An aspartate, set on a helix beside an isoleucine, put a negative charge among the hydrophobic side chains of this site. The target was a barstar family protein from Pseudomonadota, possibly a single domain of it, and the binder was a nanobody. All structures were predicted, and every binding outcome was computed from them rather than measured.

Target: MEELIKALYYLLWFPGYFGFNWDALYDCLRDLSWIPCQKIVLVHESLPRLPIDDLQVYLEILRDSVLDWVDDDRHEIEVVFRTIDRSVVESLLKN

Starting nanobody: EVQLVESGGGVVQPGGSLRLSCVASRILDDDTLMAWYRQTPGNQRDWLATILDESFINYADSVKGRFTVSRDNAKNTVYLQMNSLRPEDTALYYCRDFEGNYWGQGTLVTVSS

Predicted structure:
């Protein structure tokens, strides 16, 4: 968890008040006001090495963030996984 | 509805081994994500291991190197091989089917001298 959240913090230049937890990640991915680019593409070359329940929370945050920007033209989030990871991602998001 | 039946629990001495089985009422294939958890009284279920296929198997740090998860799709069964058991491994052990978030009734493992 910590390594993934730190990576996103640095890659997306999260604010200094960032709390390094799932709720903070959720809030930042719905804000993005400090990001000058309209479109953000999160490419996963492999699934994060997390406990399965944490991986599920992460994927749910990504799904919700993608959906929340659909009707807002200020930003767009696209999330990419390898085809080999499809079954795990689908299984965790079906609930 | 999927029914999951865990078995193989029992009383064992520290350092001992047990193999748990989880038999599913539906056909299991390599697209079926399955997991093992355990629970002590008054606590939340702790994740132990997850298996999809040979290329996606993960363990909690607390059991890595001691527990091995496997599956036999021909028998609709997922296994948890538990080695080098410790008193802190005493718990009710559950399997979970992510294809609808189903859980079994659990099988009790007691590790004591």
């Amino acid at each position: 968890m910590e390594e993934l959240i730190k990576a996103l913090y640095y890659l997306l230049w999260f604010p200094g008040y960032f709390g390094f937890n799932w709720d903070a990640l959720y809030d930042c991915l719905r804000d993005l006001s400090w990001i000058p680019c309209q479109k953000i593409v999160l490419v996963h070359e492999s699934l994060p090495r997390l406990p399965i329940d944490d991986l599920q929370v992460y994927l749910e945050i990504l799904r919700d963030s993608v959906l929340d920007w659909v009707d807002d033209d200020r930003h767009e989030i696209e999330v990419v996984f390898r085809t080999i990871d499809r079954s795990v991602v689908e299984s965790l998001l079906k609930n | 509805e999927v029914q999951l039946v865990e078995s193989g629990g029992g009383v064992v001495q520290p350092g001992g081994s047990l193999r748990l089985s989880c038999v599913a009422s539906r056909i299991l294939d390599d697209d079926t994500l399955m997991a093992w958890y355990r629970q002590t009284p008054g606590n939340q279920r702790d994740w132990l291991a997850t298996i999809l296929d040979e290329s996606f198997i993960n363990y909690a740090d607390s059991v890595k190197g001691r527990f091995t998860v496997s599956r036999d799709n021909a028998k609709n069964t997922v296994y948890l091989q538990m080695n080098s058991l410790r008193p802190e491994d005493t718990a009710l052990y559950y399997c979970r089917d992510f294809e609808g978030n189903y859980w079994g009734q659990g099988t009790l493992v007691t590790v004591s001298s």

Numbering is sequential along each chain, not by an antibody scheme. Initially, the binder's Arg96 and Tyr37 met that aspartate, target Asp53, while its Trp47, Thr50 and Phe98 rested on target Ile52. Each mutant was compared with the parent sequence, the best design up to then.

F56Y+Y59D, both in CDR2, increased predicted affinity and became the parent sequence. Tyr56 kept phenylalanine's contact with target Val88 but left Leu47, and position 59 had no steady contact either way. Binder Leu33 and Asn58 gained hydrogen bonds to target Ser91 and the Leu50 backbone, respectively, so the benefit may have been indirect.

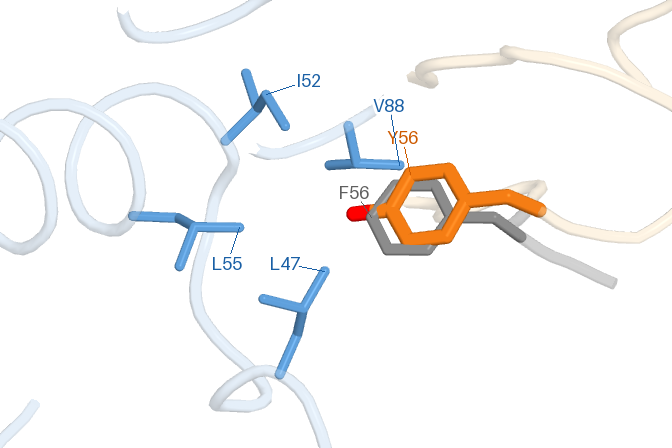
F56Y near Leu47, Ile52, Leu55 and Val88, with the old side chain gray, the new one orange and target residues blue. Dashes in these pictures mark polar contacts in a single prediction; the text follows the consensus of the predictions, so the two can differ.

D31L+R96M was, in a word, worse, and by a wide predicted margin. Asp31 in CDR1 had only grazed target Ser87 and Ser91, while Arg96 in CDR3 had formed a salt bridge with Asp53. Both charges gave way to hydrophobic groups, and no reliable pose emerged.

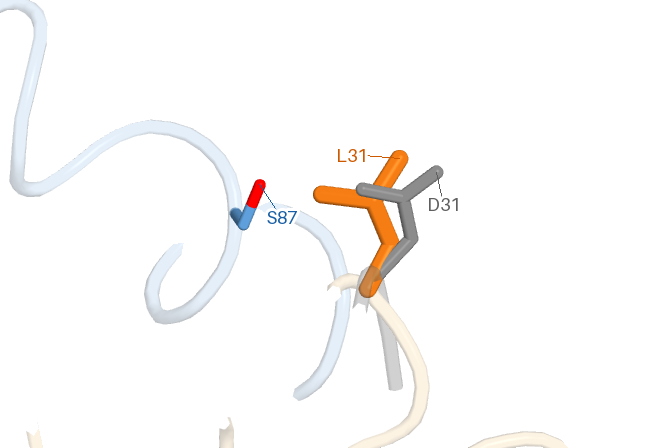
D31L near target Ser87, overlaid on the parent's pose.

For predicted binding, F98Y+G100D in CDR3 was harmful. Phe98 had lain against target Ile52 and Leu92, and Gly100 had brushed Asn95. The mutant's placement was uncertain, leaving the cause unclear.

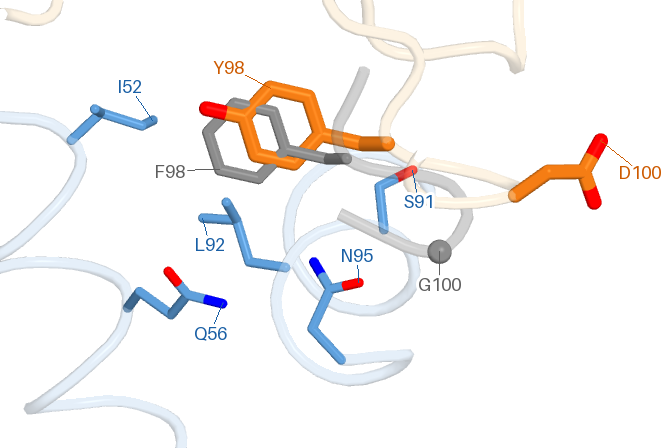
F98Y+G100D near target Ile52, Leu92 and Asn95.

The consequence of L52F+G100T for modelled complex formation was a loss. Phe52 in CDR2 touched target Ser87 and Val88, as leucine had, while Thr100 lost glycine's faint contact with Asn95. Binder Leu33 also gave up target Val88 and its hydrogen bond to Ser91. Either change could have been responsible.

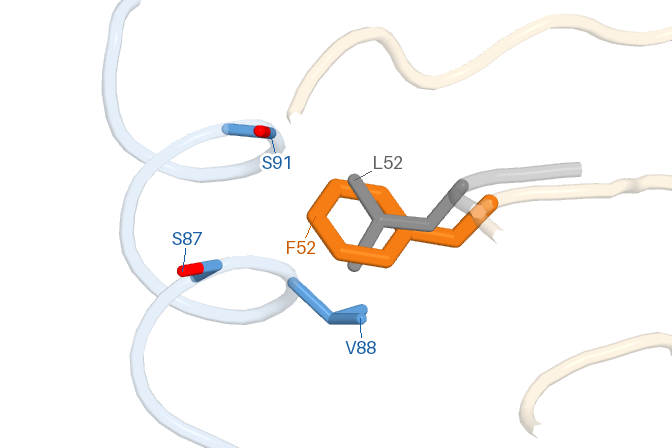
L52F beside target Ser87, Val88 and Ser91.

Y56G+F98M greatly weakened predicted binding. It removed two binder rings, one from target Val88 and one from Ile52 and Leu92, and yielded no dependable pose. Lost hydrophobic coverage was a plausible cause.

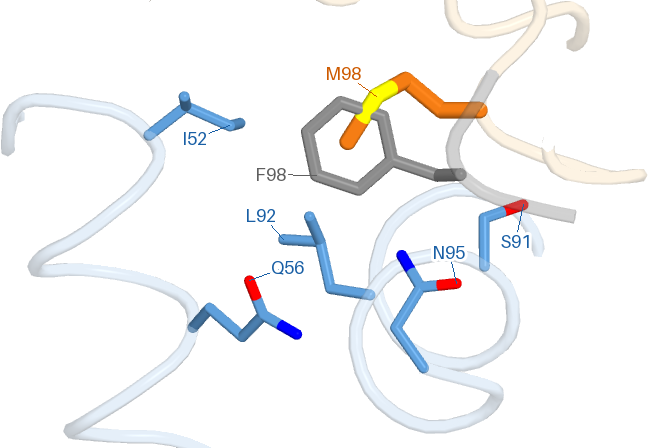
F98M near target Ile52, Gln56 and Leu92.

With Y56I+N101E, predicted affinity fell sharply, and the binder could not be placed with confidence. Asn101 in CDR3 had held no steady contact, so suspicion fell on replacing the ring against target Val88 with a branched chain, although the added charge could also have mattered.

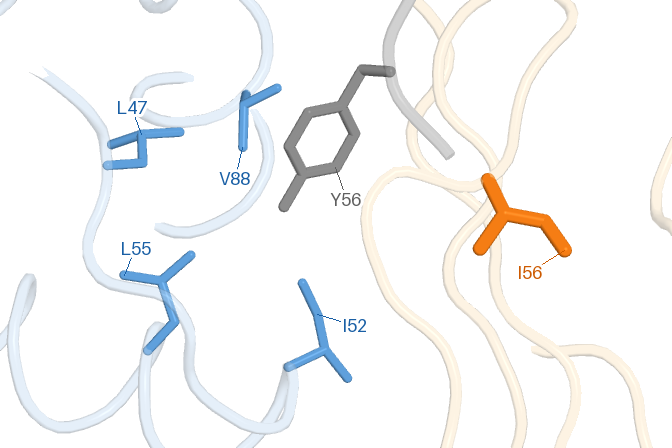
Y56I near target Leu47 and Val88, overlaid on the parent's pose.

L33F+T50W increased predicted affinity and was carried forward. Phe33 in CDR1 kept target Val88, Ser91 and Leu92 and added Ile52, though its backbone hydrogen bond to Ser91 disappeared. Where Thr50 in CDR2 had touched only target Ile52, tryptophan also covered Pro51, Leu55 and Val88 and hydrogen-bonded to the Leu50 backbone. The pose shifted, and binder Tyr37 left target Asp53. Together, the larger rings seemed to suit the hydrophobic surface between the helices.

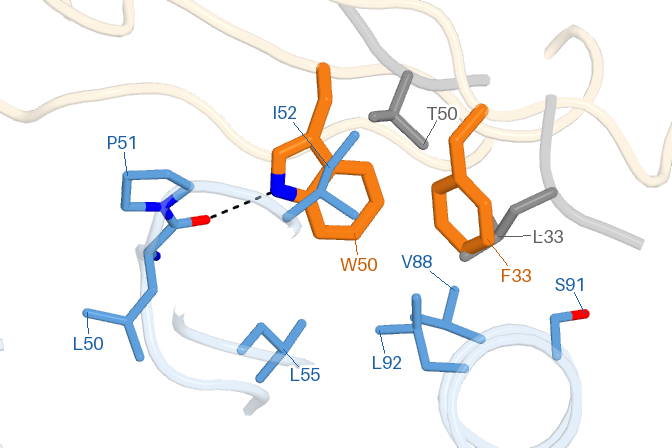
L33F+T50W against target Leu50, Ile52, Leu55, Val88 and Leu92.

R96N was, in a word, neutral in the prediction, and the parent sequence stayed. Asparagine lost the salt bridge to target Asp53 and made no steady contact in its place, suggesting that this ion pair contributed little here.

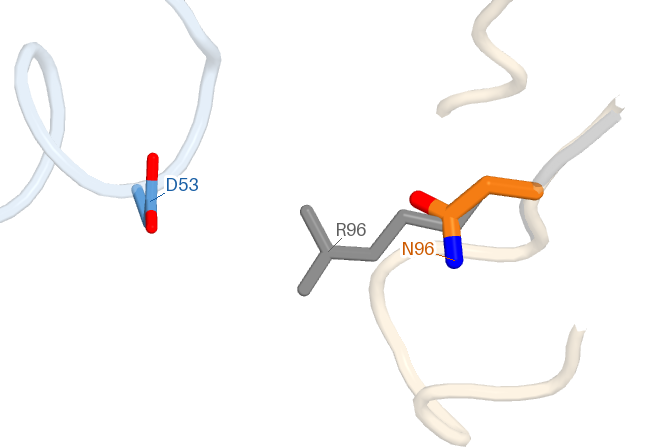
R96N opposite target Asp53.

For predicted binding, Y56N+R96H was very harmful. Tyr56 had by now packed against target Leu47, Asp85 and Val88, hydrogen-bonding to Asp85. In a shifted pose, Asn56 touched only target Ile52, and His96 traded Asp53 for Ile84. Since the salt bridge had been dispensable, losing tyrosine seemed the likelier cause, though histidine was never tested alone.

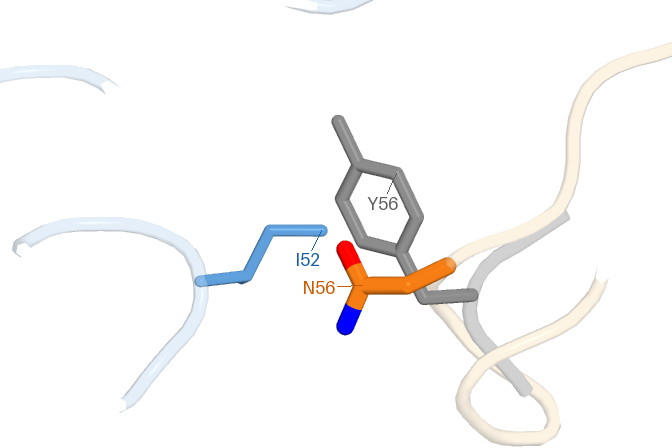
Y56N near target Ile52, with the old binder overlaid on the new pose.

Y56F+N58L brought a large loss in modelled complex formation, with no trustworthy pose. It removed the hydroxyl that had bonded to target Asp85 and the CDR2 amide that had bonded to the target's Pro48 backbone beside Arg49. Nonpolar replacements could supply neither bond.

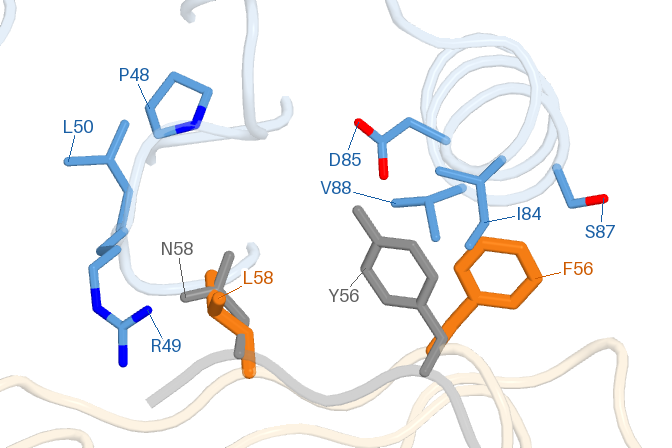
Y56F+N58L near target Pro48, Arg49, Asp85 and Val88.

F33V+W50R severely weakened predicted binding and left the pose unresolved. Both binder rings had covered target Ile52 and Val88. Valine offered less reach and arginine brought a charge, probably a poor pairing for this hydrophobic patch.

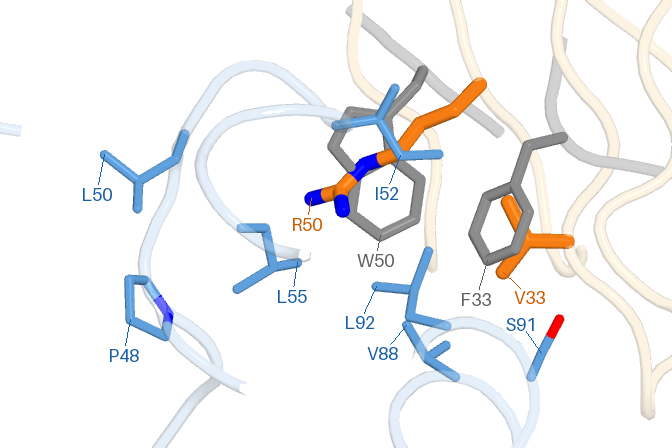
F33V+W50R near target Ile52, Leu55, Val88 and Leu92.

With A35L+R96K, predicted affinity fell steeply. Leu35 in CDR1 reached target Ile52, where alanine had made no steady contact, but binder Trp50 lost target Pro51. Lys96, although still positive, did not keep the bridge to target Asp53.

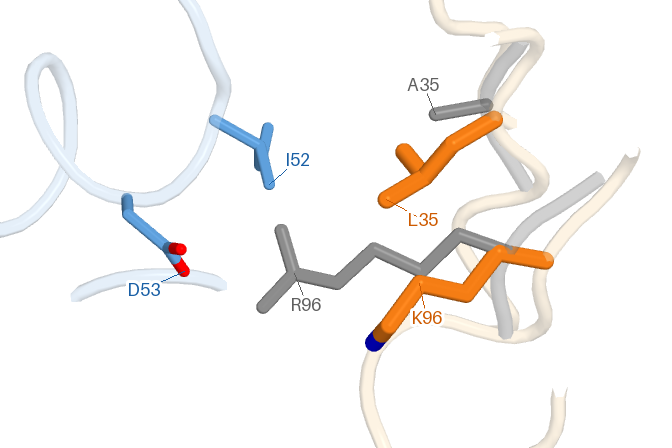
A35L+R96K near target Ile52 and Asp53.

A35L alone decreased predicted affinity, though less severely. Leucine again touched target Ile52 and binder Trp50 again lost target Pro51, while binder Phe98 exchanged target Asp53 and Gln56 for Leu92. The extra bulk probably displaced these rings. Lysine had apparently added a further cost, which the lost bridge alone did not explain.

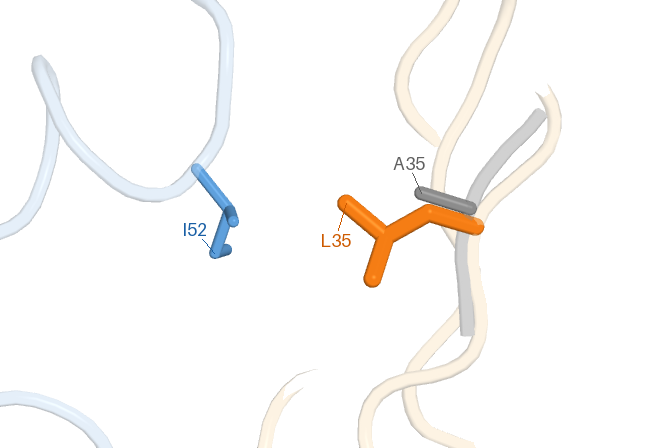
A35L beside target Ile52.

L52F alone was, in a word, better by prediction, and became the parent sequence. Leucine had by then touched only target Val88, whereas the broader ring also spanned Ser87 and Ser91 along the helix. The earlier loss with L52F may have reflected G100T or the different parent.

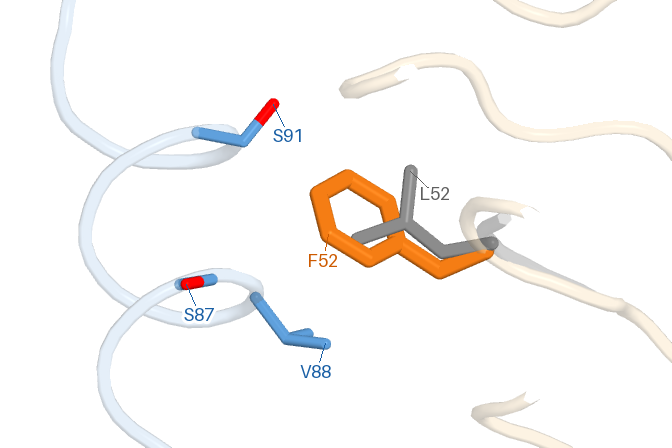
L52F against target Ser87, Val88 and Ser91.

For predicted binding, F33W+R96L was highly damaging, and no credible pose was found. Tryptophan may have been too large for phenylalanine's place among target Ile52, Val88, Ser91 and Leu92, or leucine may have been unwelcome beside Asp53.

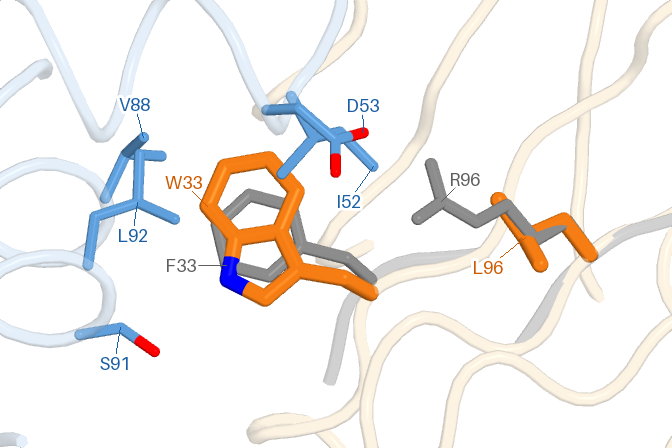
F33W+R96L near target Ile52, Asp53 and Leu92, overlaid on the parent's pose.

The modelled consequence of Y56F+E99D was a loss. Phe56 still packed against target Leu47 and Val88 and touched Asp85, but could not hydrogen-bond to it. Neither acid at CDR3 position 99 made steady contact, which pointed toward the missing hydroxyl without isolating it.

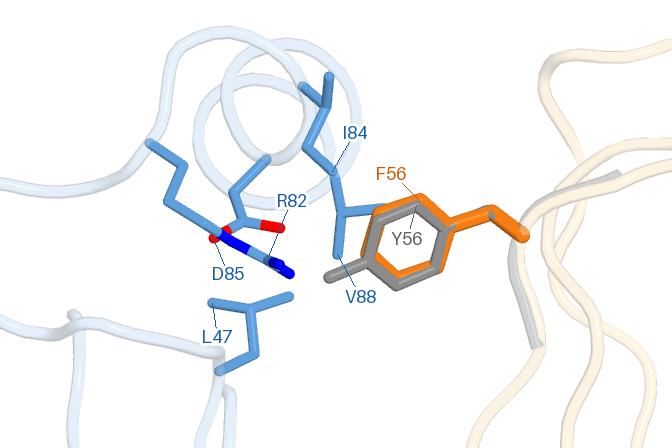
Y56F near target Leu47, Asp85 and Val88.

N58S+F98W+E99R strengthened predicted binding and was carried forward. Ser58 gave up the bond to the target's Pro48 backbone and merely skimmed Arg49 and Leu50. Trp98 kept target Ile52 and Leu92, added Gln56 and hydrogen-bonded to Asp53, something phenylalanine could not do. Arg99, replacing an unengaged glutamate, bonded to the side chain and backbone of target Ser91, despite the like charge of Lys94 nearby. Binder Asp31 also gained bonds to both of those residues. No single change could be credited.

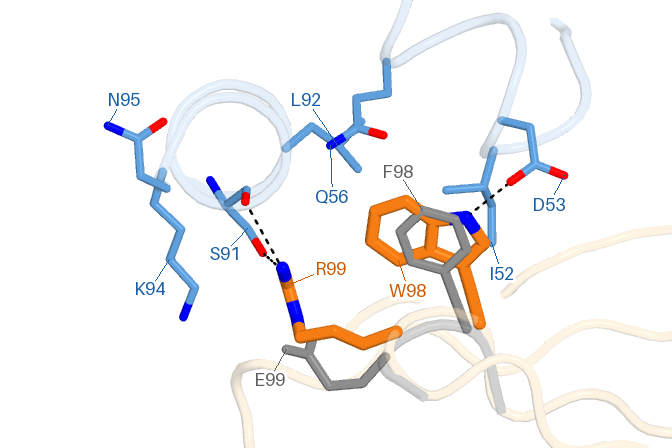
F98W+E99R near target Ile52, Asp53, Gln56, Ser91 and Lys94.

With F52S+R96T, predicted affinity fell. Ser52 scarcely reached target Val88, where the ring had spanned Ser87 to Ser91, and Thr96 lost the bridge to Asp53. Binder Phe33 also left target Val88, and a new bond from binder Glu54 to target Ser87 did not compensate. Thinner packing on this helix was a likely cause.

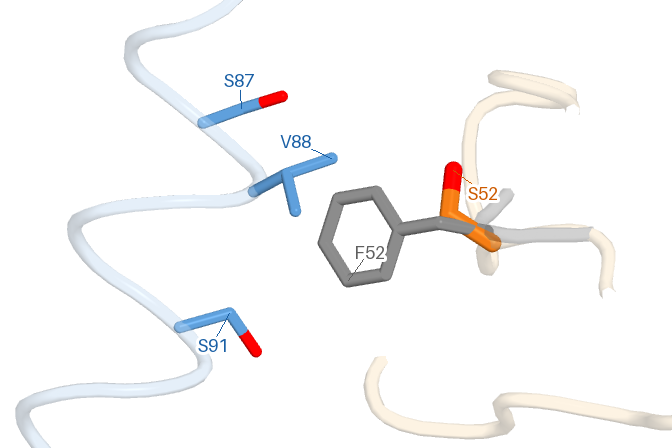
F52S near target Ser87, Val88 and Ser91.

The best design combined L33F+T50W+L52F+Y56 from F56Y with N58S+Y59D+F98W+E99R. It had a confidently modelled interface and far better predicted binding than the start.

Final nanobody: EVQLVESGGGVVQPGGSLRLSCVASRILDDDTFMAWYRQTPGNQRDWLAWIFDESYISDADSVKGRFTVSRDNAKNTVYLQMNSLRPEDTALYYCRDWRGNYWGQGTLVTVSS

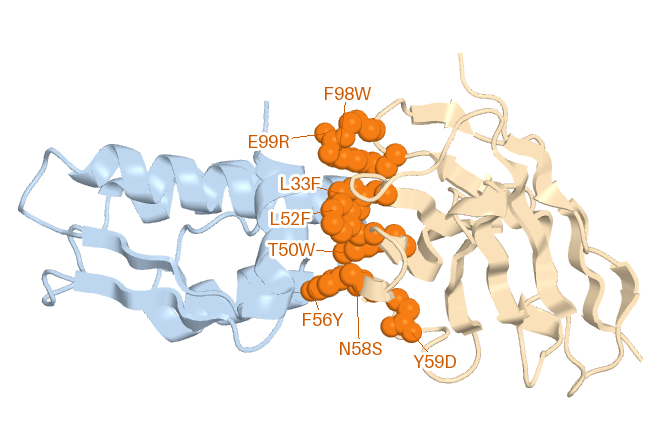
The final complex, with the target pale blue, the binder pale orange and the changed side chains as orange spheres.

The predictions favored aromatic coverage of the target's Ile52, Leu55, Val88 and Leu92, supplied by binder Phe33, Trp50 and Trp98, with Phe52 along the neighboring helix surface. They also favored rings that could donate hydrogen bonds: binder Trp50 to the target's Leu50 backbone, Tyr56 to Asp85 and Trp98 to Asp53. Around the edge, binder Asp31 paired with target Lys94, Asp59 and Asp61 with Arg49, and Arg99 with Ser91, though none was tested alone. Position 96 tolerated asparagine, but arginine remained the safer choice. The predictions argued against extra bulk at binder position 35 and, on the evidence of paired changes, against replacing Tyr56 or trading the central rings for smaller or charged side chains.